Student: The target is the DUF5069 domain-containing protein from Roseimicrobium sp. ORNL1.

Target sequence: MNPPQRSPREKVGGLFYFGRMLDKIRVHQRGELPEEYHPNFGLAIGMDGRMCSYLGVAFAEVCTRVQQGGTDEEILAWCCEHSGFQLTEERVYIWNEFARKVGWNDLPGRFLRRVKAEDGLADRDDLVTAFEIIDFREGRAK

Starting minibinder: SEKARREAQGQEVKNAIFAVLLHIYSRTGDDRFFDLTMRMLKSGNLDEALAAQDDAEALIREVSQ

Tutor: Every structure and effect described here comes from a computed prediction of the interface, not from measurement.

Student: What does the binder mutation D31Y do?

Tutor: It is expected to reduce affinity sharply. D31, on the binder's second helix, forms a salt bridge with target R114. Tyrosine lacks the charge for that, which may be why the model cannot place this candidate reliably.

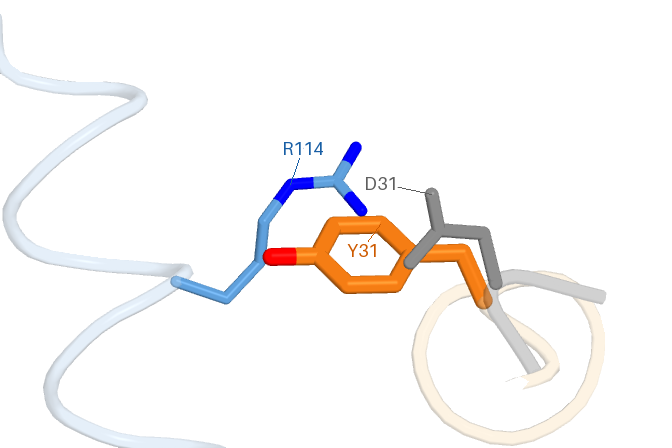
D31Y is laid onto the earlier pose, with the old side chain gray, the new one orange and target R114 blue. The close-ups each come from a single predicted structure, whose polar contacts are dashed; the discussion ignores those that don't recur across predictions.

Student: And S26W, on the first helix?

Tutor: By the model, this candidate is far less likely to bind. Serine rests against target L107 and hydrogen-bonds to its backbone, while its own backbone bonds to target R110. Tryptophan leaves the binding arrangement uncertain, probably because it is too bulky.

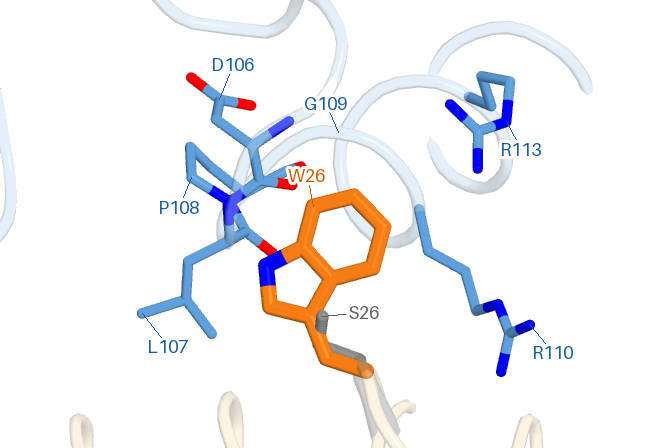
S26W is laid onto the earlier pose beside target L107, P108 and R110.

Student: What about L22Y with F34Y?

Tutor: The modelled interaction gets weaker. Binder position 22 keeps target F111 but trades L107 for I45 and P108. Position 34 gains a hydrogen bond to target E118 and loses V115, and binder H23 leaves target L107. Hydroxyls may suit this greasy surface poorly, but neither mutation is isolated.

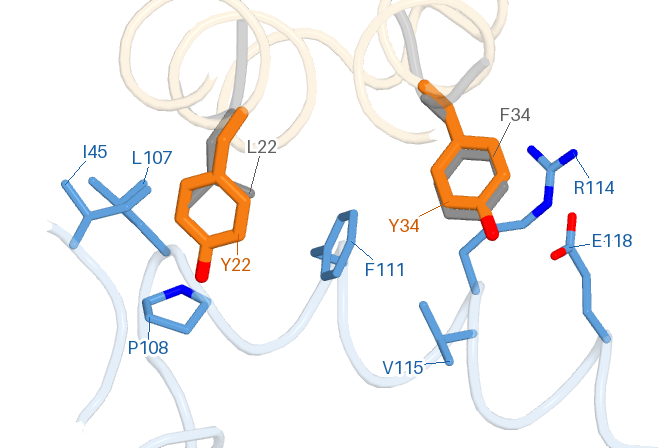
L22Y and F34Y appear with target I45, L107, F111, V115 and E118.

Student: How does S26D fare?

Tutor: It is expected to enhance affinity, and becomes the baseline. Aspartate still touches target L107 and keeps the backbone bond to target R110, but loses serine's hydrogen bond to L107. The contacts alone don't explain the gain, though a negative charge near R110 may help.

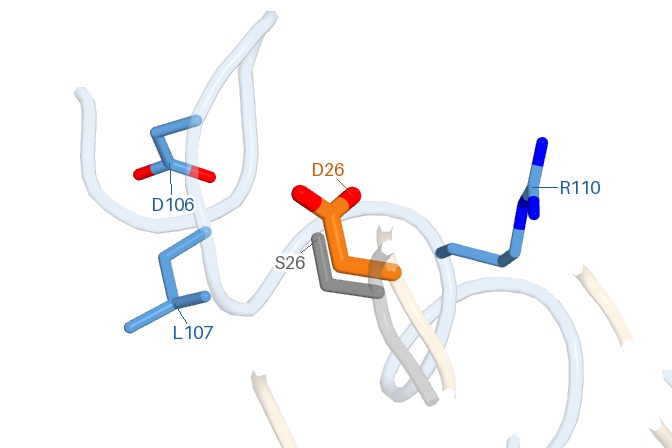
S26D is shown with target D106, L107 and R110.

Student: Suppose F34V and L41Y are added?

Tutor: Predicted affinity drops steeply. In the baseline, binder F34 lies against target F111, R114, V115 and E118, and binder L41 meets target P39. The candidate has no dependable placement. Valine may leave a gap or tyrosine may crowd its neighbours.

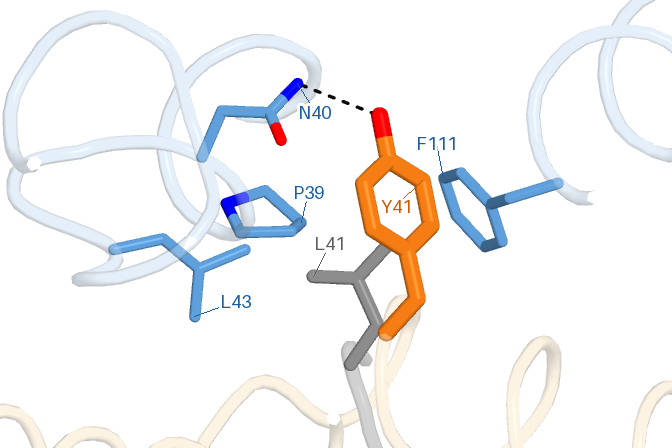
L41Y is shown with target P39, N40, L43 and F111.

Student: What happens with F18Y?

Tutor: The model makes binding less likely. Either ring contacts target L43 and I45, but binder L22 loses target P108. These nonpolar neighbours may offer the added hydroxyl little in exchange for water.

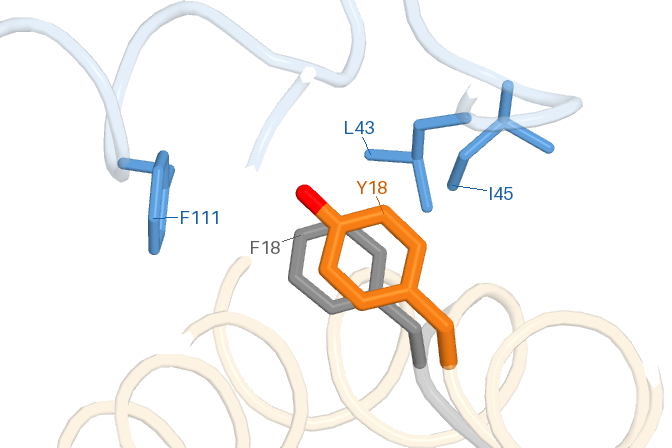
F18Y appears with target L43, I45 and F111.

Student: And D26G?

Tutor: The modelled interaction gets much weaker. The backbone bond to target R110 survives, but position 26 no longer reaches target L107. Binder L22 also loses target L107 and P108, and binder K14 loses target L43. With glycine and tryptophan both faring badly, this position seems to need a compact side chain.

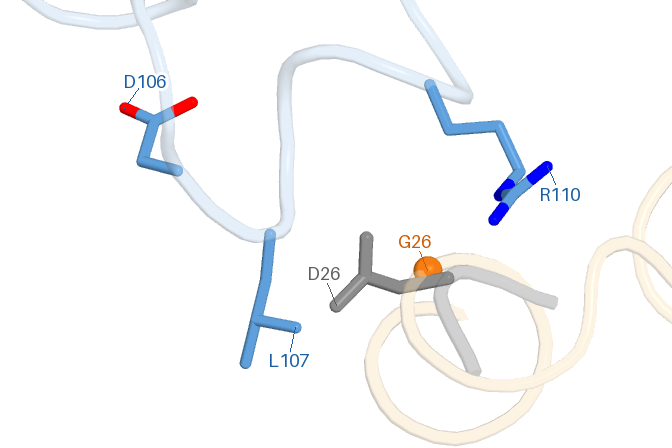
D26G is shown beside target D106, L107 and R110.

Student: What do K14R and F34W do together?

Tutor: They are expected to reduce affinity greatly. The baseline has binder K14 against target L43 and binder F34 against the target helix bearing F111, whereas the candidate's position is unresolved. Tryptophan may be too large, though arginine could also be responsible.

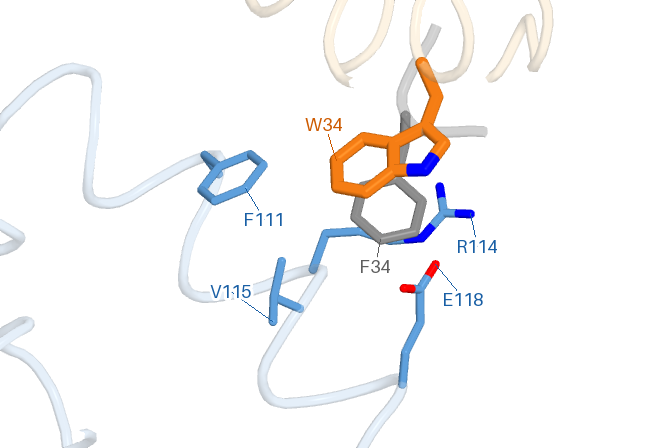
F34W appears with target F111, R114, V115 and E118.

Student: How about M38K?

Tutor: The modelled interaction gets stronger, so M38K joins S26D in the baseline. Like methionine, lysine lies against target F111, and it adds a salt bridge to target E118. Binder K14 gains a hydrogen bond to the backbone of target P39, and binder L41 reaches F111. These gains apparently outweigh binder D35 coming near the similarly charged E118.

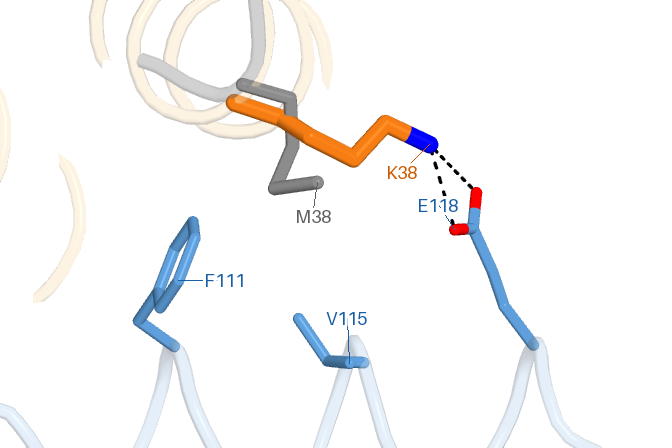
M38K is shown with target F111, V115 and E118.

Student: What does T37S do?

Tutor: Binding becomes far less likely, by the model. Threonine touches target F111, and with serine no trustworthy arrangement emerges. The difference is just a methyl group, which suggests that close packing against that ring matters.

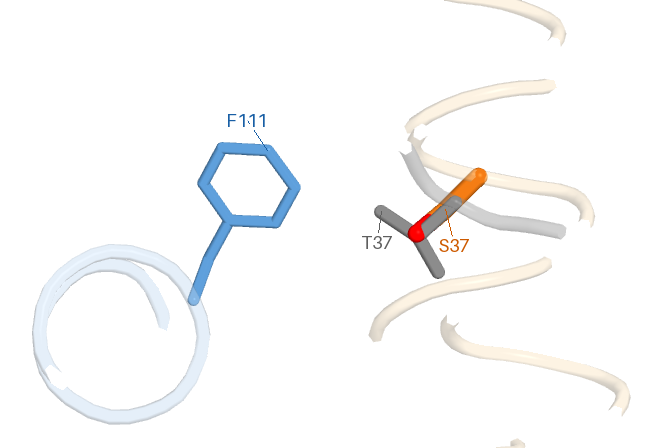
T37S appears beside target F111.

Student: And Q11R with E12R?

Tutor: The pair is expected to enhance affinity, and both enter the baseline. Binder Q11 only grazes target L43, and neither E12 nor the new arginines hold a lasting contact. The contacts don't explain this result or tell us which mutation matters.

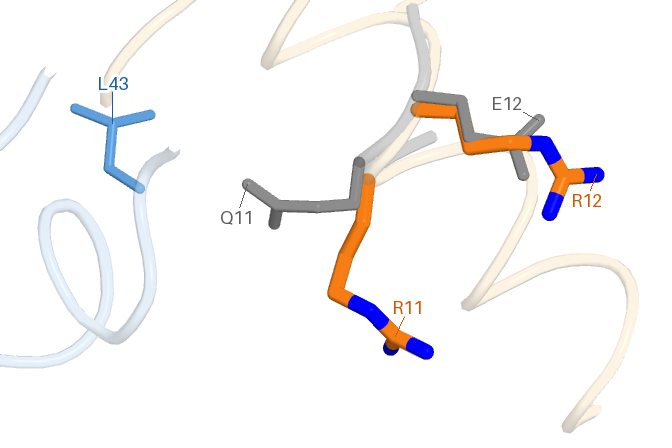
Q11R and E12R are shown with target L43.

Student: What about A16R?

Tutor: This candidate is more likely to bind, by the model, and becomes the baseline. Neither alanine nor arginine touches the target consistently. Longer-range electrostatics could contribute, but that is conjecture.

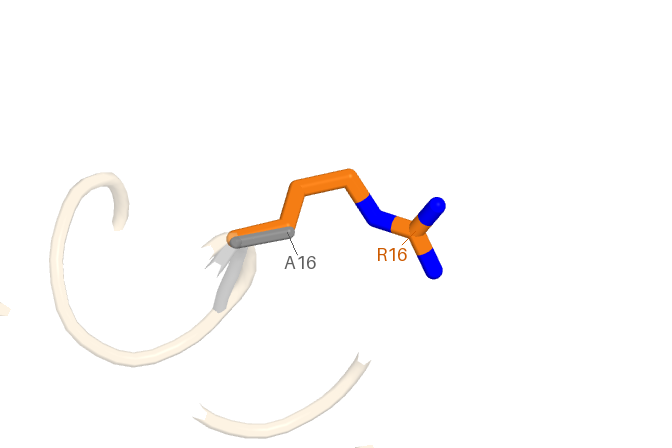
A16R is shown with no target residue near enough to draw.

Student: How do L41Q and K42L fare?

Tutor: The modelled interaction weakens greatly. Binder position 41 keeps target F111 but exchanges its contact with P39 for a hydrogen bond to N40. Binder L42 settles against target P39, which lysine only brushes. Losing the hydrophobic leucine at 41 may be costly, though the effects cannot be separated.

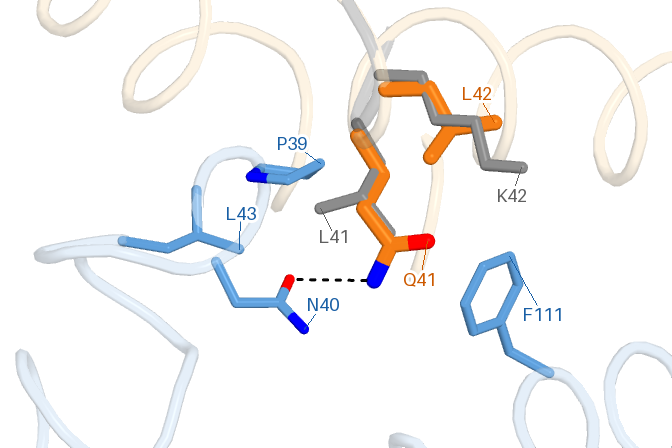
L41Q and K42L appear with target P39, N40, L43 and F111.

Student: And Y25D?

Tutor: It is expected to reduce affinity substantially. Tyrosine lies against target R110, F111 and R114, with a backbone hydrogen bond to R110. Aspartate replaces all this with a salt bridge to R114, and binder L22 loses target P108. A charge pair seems a poor substitute for the ring's broad packing.

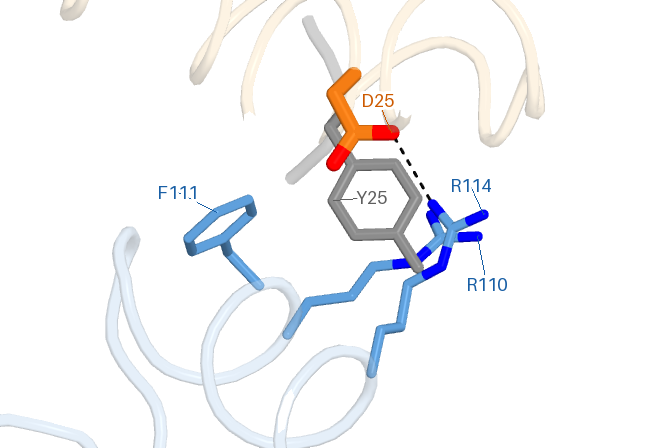
Y25D is shown with target R110, F111 and R114.

Student: What does G29A do in the binder's loop?

Tutor: Predicted affinity is essentially unchanged, so the baseline keeps glycine. Alanine makes fuller contact with target R110, but binder Y25 loses its backbone bond to that residue. The changes may cancel.

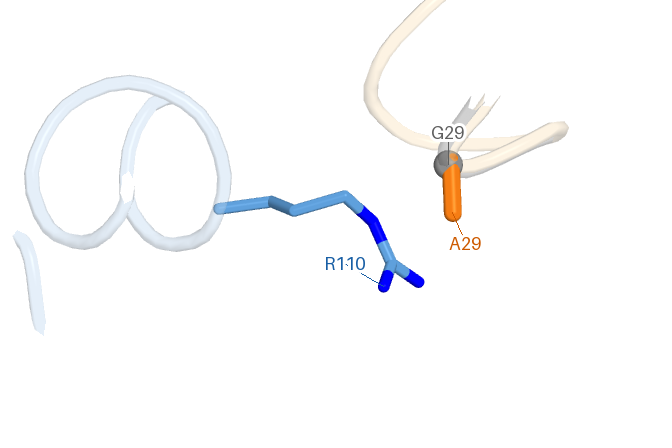
G29A appears beside target R110.

Student: What about K38E?

Tutor: By the model, binding is much less likely. Glutamate keeps target F111 and forms a salt bridge with R114, but now faces target E118 with a like charge. The binder shifts, gaining polar contacts through its K3 and E7, while its A19, L22 and H23 lose target I45, P108 and L107, respectively. Lysine beats methionine and glutamate falls far below lysine, consistent with E118 favoring a positive partner.

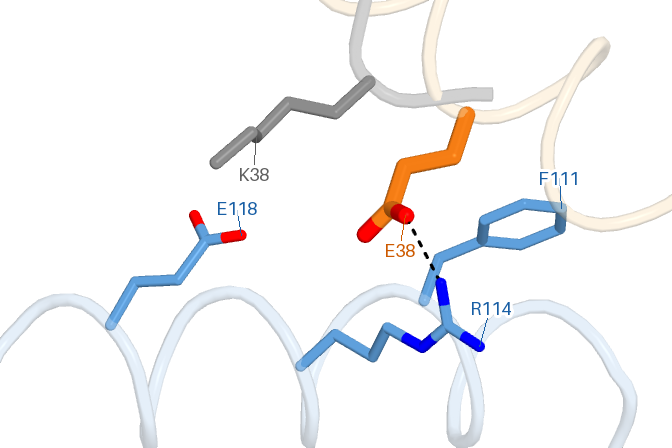
K38E is shown with target F111, R114 and E118.

Student: And K14W?

Tutor: The modelled interaction becomes far weaker. Tryptophan keeps the hydrogen bond to target P39's backbone and also leans on that residue. Binder N15 reaches target L43, and binder K38 and K42 gain salt bridges to target D119. However, binder L22 loses target P108, H23 loses target L107, and Y25 loses its bond to target R110. Those losses along the first helix may outweigh the gains.

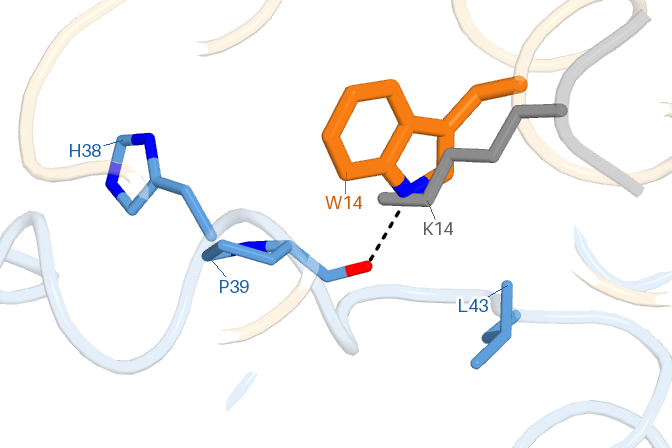
K14W appears with target H38, P39 and L43.

Student: What happens with N15D and R27V?

Tutor: They are expected to reduce affinity. Like asparagine, binder D15 touches target A44 and bonds to its backbone, while position 27 still only skims target R110. Binder D35 even ceases to sit near target E118, so the contacts offer no clear explanation.

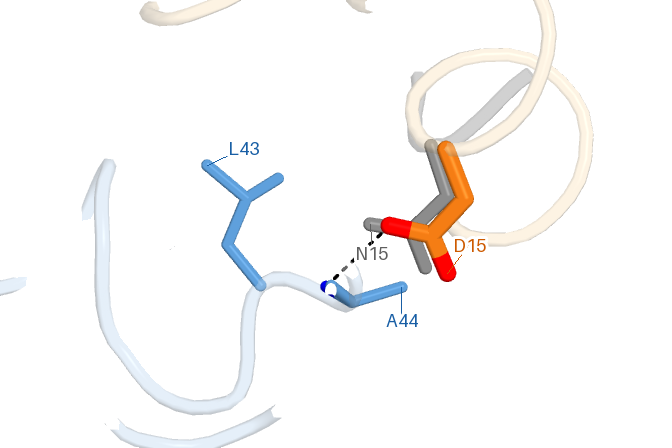
N15D is shown with target L43 and A44.

Student: Which design comes out best overall?

Tutor: The baseline carrying Q11R, E12R, A16R, S26D and M38K. Its interface is confidently predicted, and by the model it is far more likely to bind than the starting design.

Final sequence: SEKARREAQGRRVKNRIFAVLLHIYDRTGDDRFFDLTKRMLKSGNLDEALAAQDDAEALIREVSQ

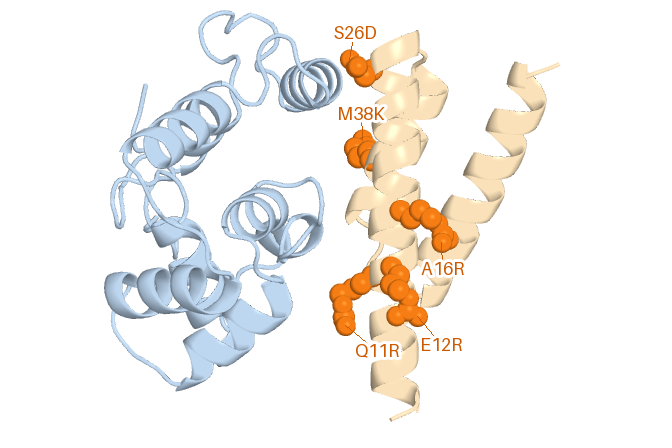
The final complex shows the target in pale blue and the binder in pale orange, with mutated side chains as orange spheres.

Student: So what does this target want from a binder?

Tutor: The predictions favor a largely hydrophobic face spanning both binder helices. On the first, F18 and A19 cover the target's L43 and I45 patch, while L22, H23 and aromatic Y25 cover the target stretch from L107 to R114. On the second, F34, T37 with its methyl group, and L41 gather around target F111.

Around that face, they favor a compact aspartate at binder position 26, an acid at 31 for target R114, and lysine at 38 for target E118, with binder K14 and N15 bonding to the target backbone. Arginines at 11 and 12, as a pair, and at 16 are favored without lasting contacts.

They disfavor glycine or tryptophan at 26, tryptophan at 14, tyrosine at 18 or 31, serine at 37, and an acid at 25 or 38. Replacing binder L22, F34 or L41 also looks risky, though that evidence comes only from paired mutations. Above all, they favor preserving existing packing over trading it for a new hydrogen bond or salt bridge.